Replacements in a minibinder against a Burkholderiales acyl-CoA thioesterase

Target, an acyl-CoA thioesterase from Burkholderiales: MKLDLPSDIVRVHHCDIPTRWGDMDAFQHINNAIYFRYMESARIEMLQDLYATQPGAAEAVAPGTGPVVINAFCNFLAQITHPATLRVTHFLGEIGRSSFDTYITMARTDAPDVPLARGGATVVWVHYEAGKAIALPAPLRQALVTLRESGGVPAPAESLA

Starting binder: ERIIARIVILRRDPDFGKPRKAVLDIDGREYEYDLSADDGENFIFVAIPPDAKDVSLRFVDVD

A model of the two together, with the target as the first chain:
Amino acid sequence: MKLDLPSDIVRVHHCDIPTRWGDMDAFQHINNAIYFRYMESARIEMLQDLYATQPGAAEAVAPGTGPVVINAFCNFLAQITHPATLRVTHFLGEIGRSSFDTYITMARTDAPDVPLARGGATVVWVHYEAGKAIALPAPLRQALVTLRESGGVPAPAESLA
Amino acid sequence: ERIIARIVILRRDPDFGKPRKAVLDIDGREYEYDLSADDGENFIFVAIPPDAKDVSLRFVDVD
């Protein structure tokens, strides 16, 4: 993986995340490690919203199983100072048997054309106690495949026309 | 656009199957990370030079 956004991805989600004063370091900028927390929060919201559109999908997740991130990256393009509201846009890449690749862009909601970060994460479905990768829950995998085949979701600014 | 920092996070997986290594190639120079080691940390954080031009990551099985 080249630690950048590949060309074969589709937009699937966005959420707006307010910063907190406590996210800043002593230099009055959001700490670099906190960007990964924003990415994680956005990923959780994406999965929750995806389950909400798929009847029975949450119930198909077996107890003691769930997602883990096996790798992540972030290319930091600009510093962020609190207060800010950050739009984290999620893209979907390759979908495997047990995994899927996600990518993000990050911008302020009041300056959406100024990129703050680009990154990604690979999510693997696991049985936590057995310590083993397992197949993606079938409703989740189907929802992800459907998003890729449909070309994803439109950008929010396109709705003004 | 200019990258001011780059960070990679690698999850250790001593309990998720075969031991493995991650190989990070930065401008033709390879750096190996043992993901099977149990040193009490779940993740390895790697800072990559922001001016690096060719950066790639692959995973390999040990032995």

All structures and binding outcomes here are computed predictions, with no experiment behind them.

Step 1. L10A shortens Leu10, which lies in the binder's first strand and only grazes the target's Ile70 and Asn71. Per the model, binding moves downward relative to the parent, which is the best design so far (here, the starting binder). The variant cannot be placed on the target with confidence. Such light contacts hardly explain this, so the leucine may help support the binder's own fold.

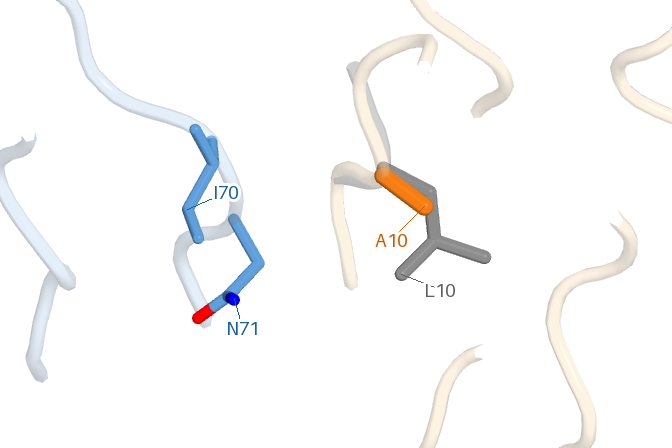
L10A beside target Ile70 and Asn71, with the old side chain gray, the new one orange and the target's residues blue. In every panel, a dashed line is a polar contact in that particular model; the discussion ignores those that don't recur across predictions.

Step 2. E1M and R11F replace the binder's Glu1, which rests on target Leu77 and forms a salt bridge with Arg118, and its Arg11, which packs and pairs backbones with target Ile70. Placed in the parent, they shift predicted binding unfavorably. Phe11 keeps the backbone bond and spreads over target Val69, Ile70 and Asn71, while Met1 retains only Leu77. The added packing may not repay the lost charge pair.

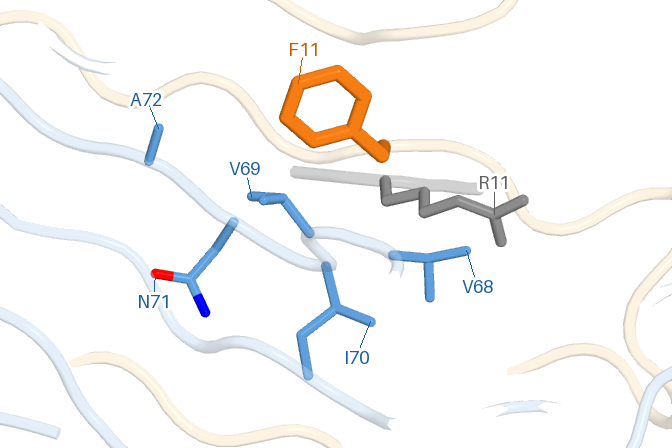
R11F with target residues Val68 through Ala72.

Step 3. I4L and I7T alter the first strand, where binder Ile4 lies against target Phe76, Leu77 and Ala78, and binder Ile7 against target Phe36 and Phe76. The binder bearing both is predicted to engage the target about as tightly as the parent, which is retained. Leu4 stops packing on Phe76, but Thr7 still meets both rings. Their backbone hydrogen bonds, to target Phe76 and Cys74 respectively, survive and may matter more than exact side-chain shape.

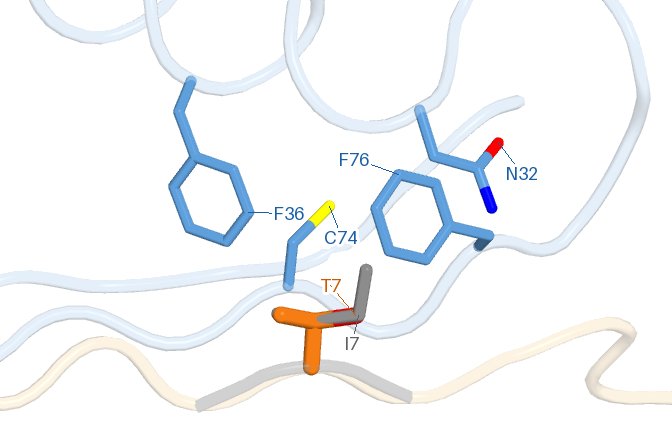
I7T with target Asn32, Phe36, Cys74 and Phe76.

Step 4. I3F enlarges a binder loop residue lying on target Asn75 and Leu77, and L24S makes a second-strand residue polar where it brushes target Leu3. If the binder takes on both, its engagement will likely be impaired. Phe3 finds no new partners and Ser24 has no steady contact. Elsewhere some packing is gained, but backbone bonds from binder Phe16 to target Gly131 and binder Leu57 to target Met1 disappear, suggesting a shifted pose.

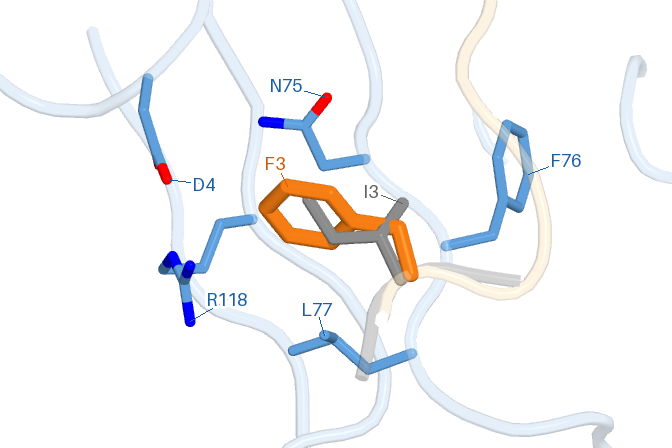
I3F with target Asp4, Asn75, Phe76, Leu77 and Arg118.

Step 5. E1R reverses the binder charge paired with target Arg118, and I7V trims the side chain on target Phe36 and Phe76. The pair is likely a setback for binding. Val7 keeps the same partners, while Arg1 loses the salt bridge and reaches target Pro115, hydrogen bonding to its backbone. As in step 2, removing the acid is a plausible cause, though it is not tested alone.

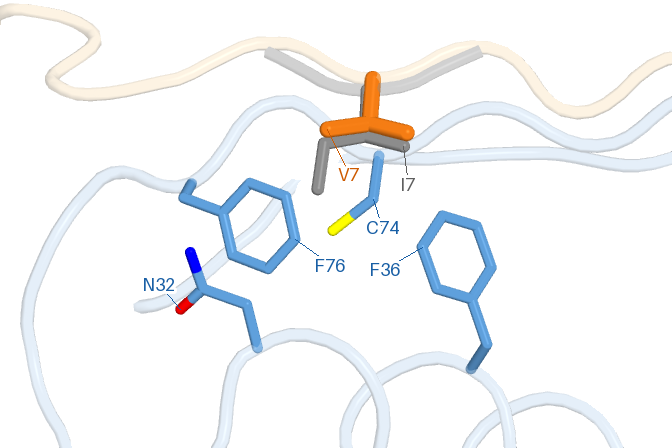
I7V with target Asn32, Phe36, Cys74 and Phe76.

Step 6. F16T and G17H change a binder loop in which Phe16 packs on target Val126 and Gly131 and bonds to the latter's backbone, while Gly17 skims Gly131. The variant's predicted binding roughly parallels the parent's, and it is not adopted. Thr16 has no lasting contact and His17 only grazes target Lys132. This loop seems to contribute less than its contacts suggest.

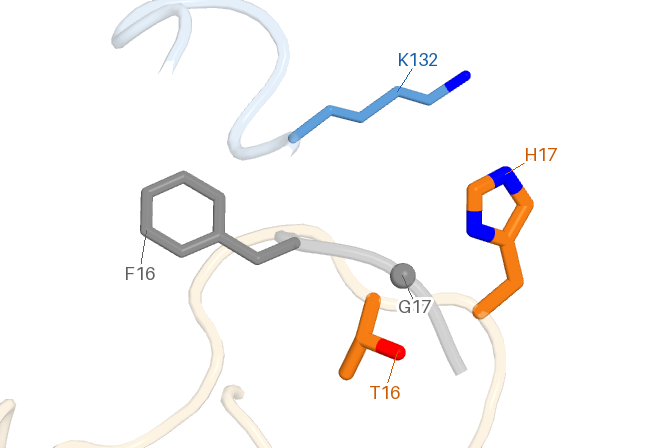
F16T and G17H near target Lys132, with the old binder laid onto the new pose.

Step 7. V8L lengthens the binder's Val8, a first-strand residue packed against target Leu3. Per the model, binding moves upward relative to the parent, and this variant becomes the new parent. Leu8 still meets Leu3, and binder Phe16 now also reaches target Val68. The extra carbon probably fills the hydrophobic space beside Leu3 more snugly.

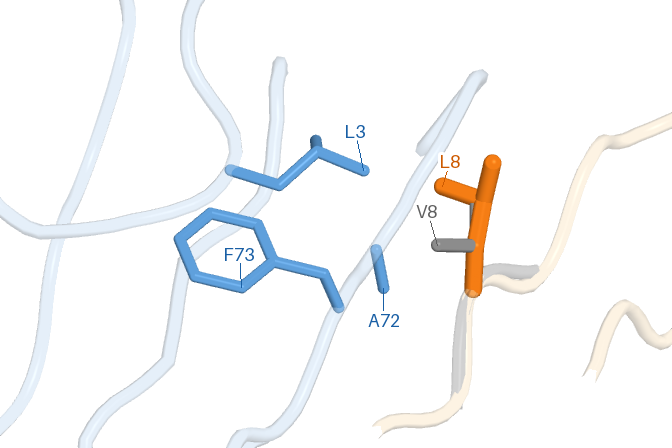
V8L with target Leu3, Ala72 and Phe73.

Step 8. L8M and L24P replace binder leucines facing target Leu3, the first packed against it and the second barely in reach. In the parent, they shift modelled binding unfavorably. Met8 keeps its contact, and Pro24 has no steady one. Proline lacks the backbone NH that strand pairing uses and may distort the second strand, though the more flexible methionine could also contribute.

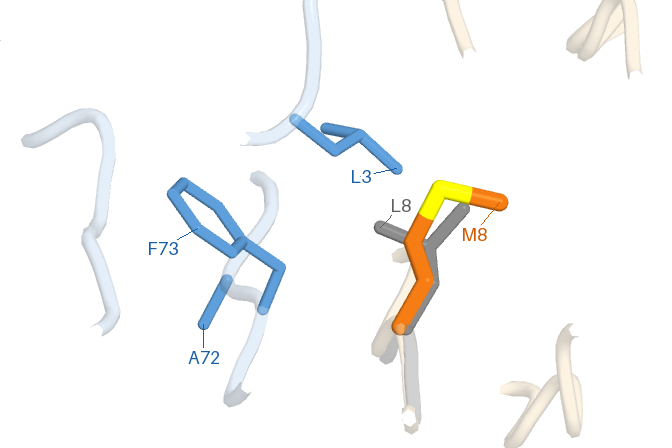
L8M with target Leu3, Ala72 and Phe73.

Step 9. R20E reverses a second-strand charge with no steady target contact. L57G strips the side chain from binder Leu57, a fifth-strand residue that packs on target Leu3 and Asn71 and bonds to the backbone of Met1. The resulting binder is predicted to engage far less tightly than the parent, and no reliable pose emerges. Glycine plausibly leaves a hydrophobic gap and loosens the strand, although Glu20 may share responsibility.

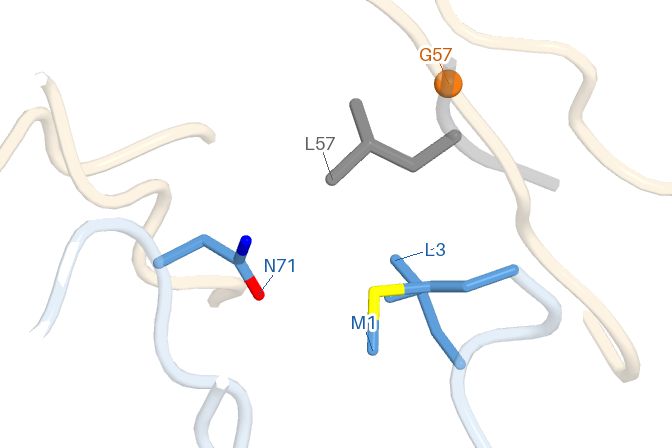
L57G with target Met1, Leu3 and Asn71, the variant laid onto the earlier design's pose.

Step 10. I4V shortens the binder side chain on target Leu77 and Ala78, and I7Y puts a ring against target Phe36 and Phe76. If the binder takes these on, its engagement is expected to be impaired. Val4 keeps only its backbone bond, while Tyr7 adds target Asn32 to its partners. Lost packing at position 4 or crowding at position 7 could account for the result.

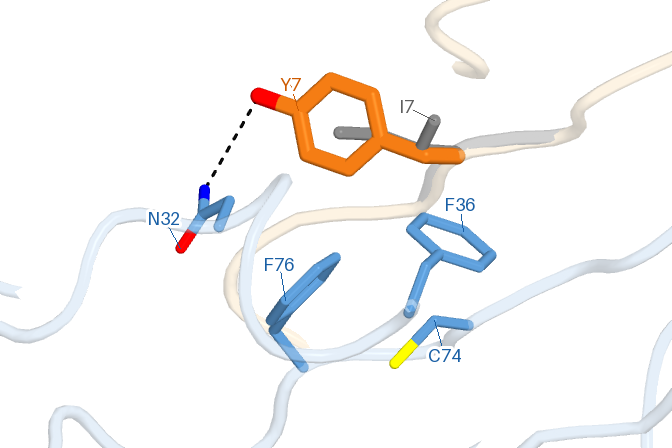
I7Y with target Asn32, Phe36, Cys74 and Phe76.

Step 11. L8K puts a charge where binder Leu8 meets target Leu3, and S56T adds a methyl to a fifth-strand serine that grazes target Met1 and Lys2. Together they are likely a major setback. The model finds no trustworthy pose. Burying a lysine in a hydrophobic contact is costly, making it the likelier cause, though neither replacement is isolated.

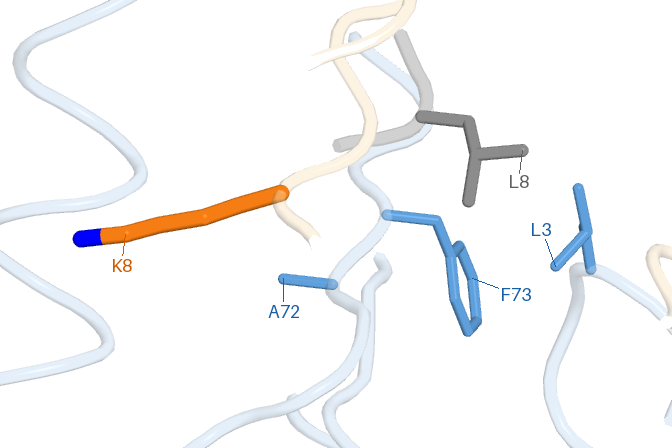
L8K with target Leu3, Ala72 and Phe73, the variant laid onto the earlier design's pose.

Step 12. F16L and V55A shrink binder loop residues: Phe16 lies on target Val68, Val126, Gly131 and Lys132, and Val55 on target Leu3. The variant's computed binding about matches that of the parent, which stays. Leu16 packs on target Lys132 and Ala133 and loses the Gly131 backbone bond. Ala55 still meets Leu3 and gains a backbone bond to it. The changes may offset, or both positions may simply be tolerant.

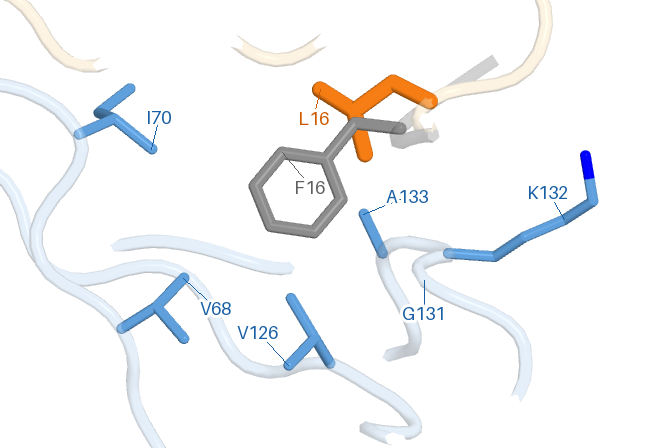
F16L with target Val68, Ile70, Val126, Gly131, Lys132 and Ala133.

Step 13. L8I moves the branch point of the binder side chain on target Leu3. I9W enlarges its neighbor, which packs on target Phe36 and pairs backbones with Ala72. Per the model, binding moves sharply downward from the parent. Ile8 adds contact with target Phe73 and Trp9 with Ala72, while binder Phe16 leaves target Val68. The contacts alone do not explain so large a fall, but tryptophan may be too bulky at the center of the paired strands.

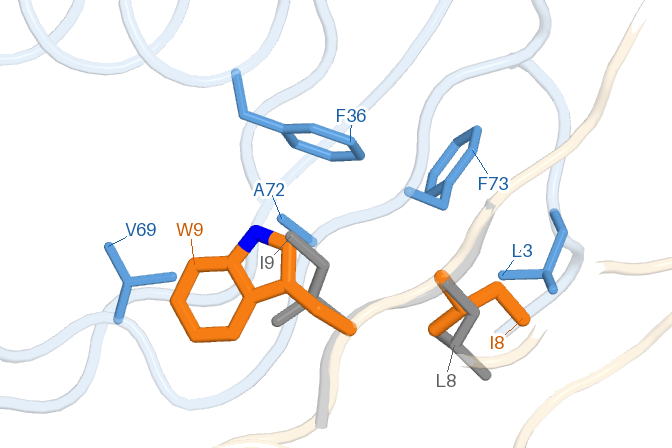
I9W and L8I with target Leu3, Phe36, Val69, Ala72 and Phe73.

Step 14. P14F replaces a binder loop proline that has no steady target contact. Placed in the parent, it leaves predicted binding about where it was and is not kept. Phe14 covers target Val68, Val126, Tyr128 and Gly131. Binder Phe16, however, gives up Val68, Val126 and its Gly131 backbone bond for target Val124 and Ala133. One ring seems largely to displace the other.

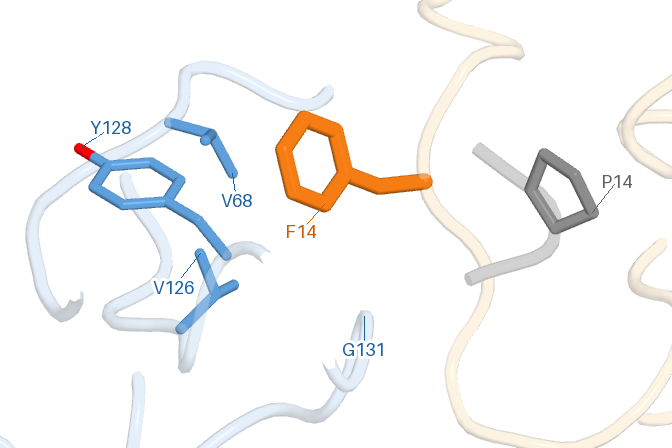
P14F with target Val68, Val126, Tyr128 and Gly131, the old binder laid onto the new pose.

Step 15. S36N changes a binder loop serine that makes no lasting contact with the target. The binder bearing it is expected to engage about as tightly as the parent, which stands. Asn36 also stays clear of the target, so a swap between small polar residues probably has little to affect.

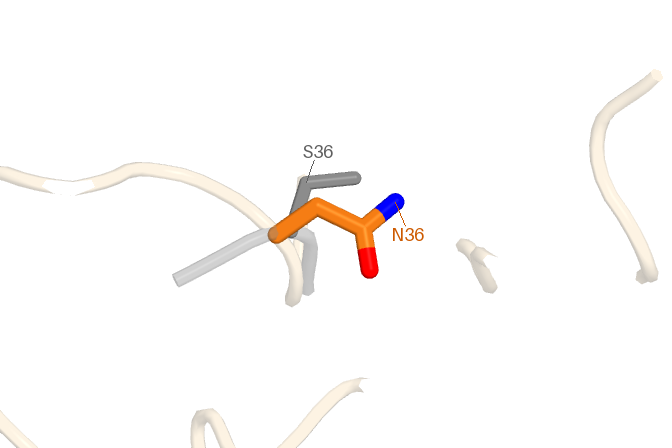
S36N, with no target residue close enough to be drawn.

Step 16. L10E puts an acid where binder Leu10 brushes target Ile70 and Asn71, and L57M replaces the leucine packed on target Leu3 and Asn71. With both, the binder's engagement will likely be severely impaired. No pose is predicted with confidence. Step 1 already shows position 10 to be sensitive, and a charge may disturb the same hydrophobic support. Met57 cannot be judged separately.

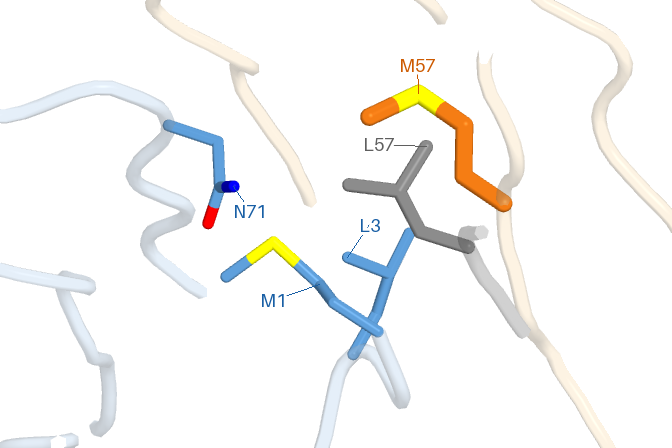
L57M with target Met1, Leu3 and Asn71.

Step 17. I48V removes a carbon from a residue in the binder's fourth strand that only just reaches target Leu3. It is likely a wash, and the parent is unchanged. Val48 makes the same glancing contact, and presumably preserves the branched, nonpolar character that suits a strand.

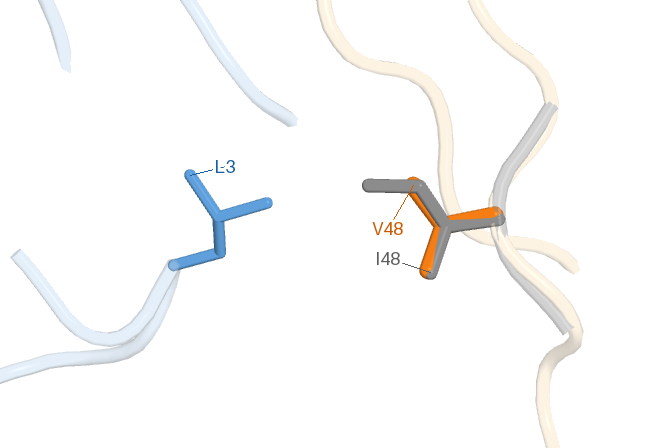
I48V with target Leu3.

Step 18. E1K reverses the binder charge that pairs with target Arg118, and A5L enlarges a first-strand alanine that packs and pairs backbones with target Phe76. The variant's predicted binding underperforms the parent's. Leu5 adds target Asn32, but Lys1 has no steady contact and binder Ile4 slips off target Ala78. Every variant lacking Glu1 loses the salt bridge and fares worse, which points to the acid, although each carries a second replacement.

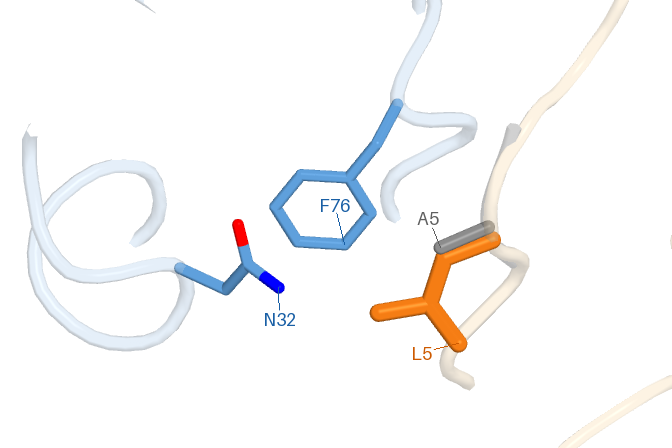
A5L with target Asn32 and Phe76.

Step 19. V55P replaces the binder loop valine on target Leu3, and F59Y adds a hydroxyl to the fifth-strand ring lying on target Asn71. Per the model, binding moves upward relative to the parent, and both are carried forward. Tyr59 packs on target Ile70 and hydrogen bonds to Asn71. Pro55 packs and forms a backbone bond with Leu3, and binder Asp54 gains a salt bridge to target Lys2. Binder Arg6 loses its hydrogen bonds to target Leu3 and Asn75. Proline may stiffen the loop while tyrosine satisfies a polar partner, but neither can be credited alone. The Leu3 backbone bond also appears in step 12 without a predicted gain.

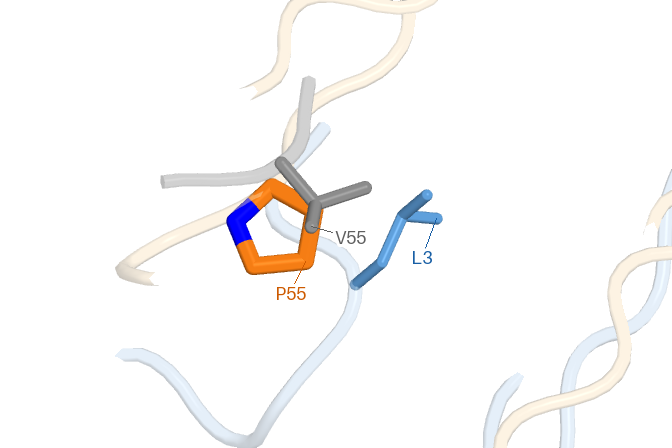
V55P with target Leu3.

The best design carries V8L, V55P and F59Y, and is predicted to bind far better than the starting binder, with a confidently modelled interface.

Final binder: ERIIARILILRRDPDFGKPRKAVLDIDGREYEYDLSADDGENFIFVAIPPDAKDPSLRYVDVD

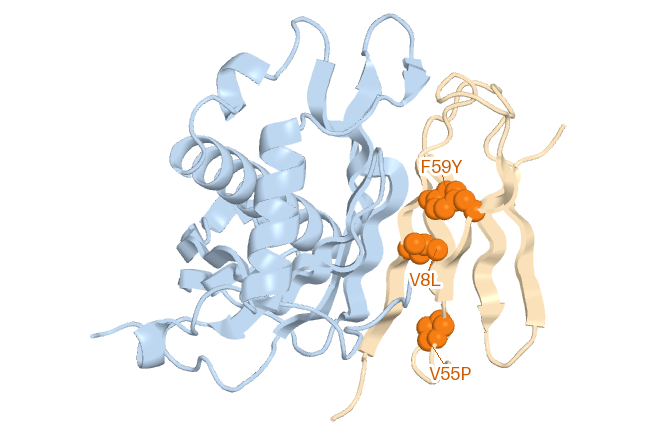
The final complex, with the target pale blue, the binder pale orange and the side chains that differ from the start as orange spheres.

The predictions favor a binder whose first strand pairs with the target's strand from Ile70 to Phe76, through backbone bonds at binder positions 4, 5, 7, 9 and 11. Medium-sized side chains suit the target's Phe36 and Phe76: isoleucine at 7 and 9, with threonine tolerated at 7. Around target Leu3, the model favors leucine at binder positions 8 and 57, with Leu8 the only gain traced to a single replacement. Leu10 is worth keeping despite its slight contact. At the edges, the favored design has an acid at position 1 for target Arg118, Asp54 for target Lys2, and Pro55 together with Tyr59, whose hydroxyl suits target Asn71.

Binder positions 14, 16, 17, 36 and 48 appear tolerant, and the replacements tried there bring no predicted gain. The predictions argue against shrinking Leu10 and, less certainly because these come from paired replacements, against charges at 8 or 10, large rings at 7 or 9, glycine at 57, serine or proline at 24, and removing the acid at 1.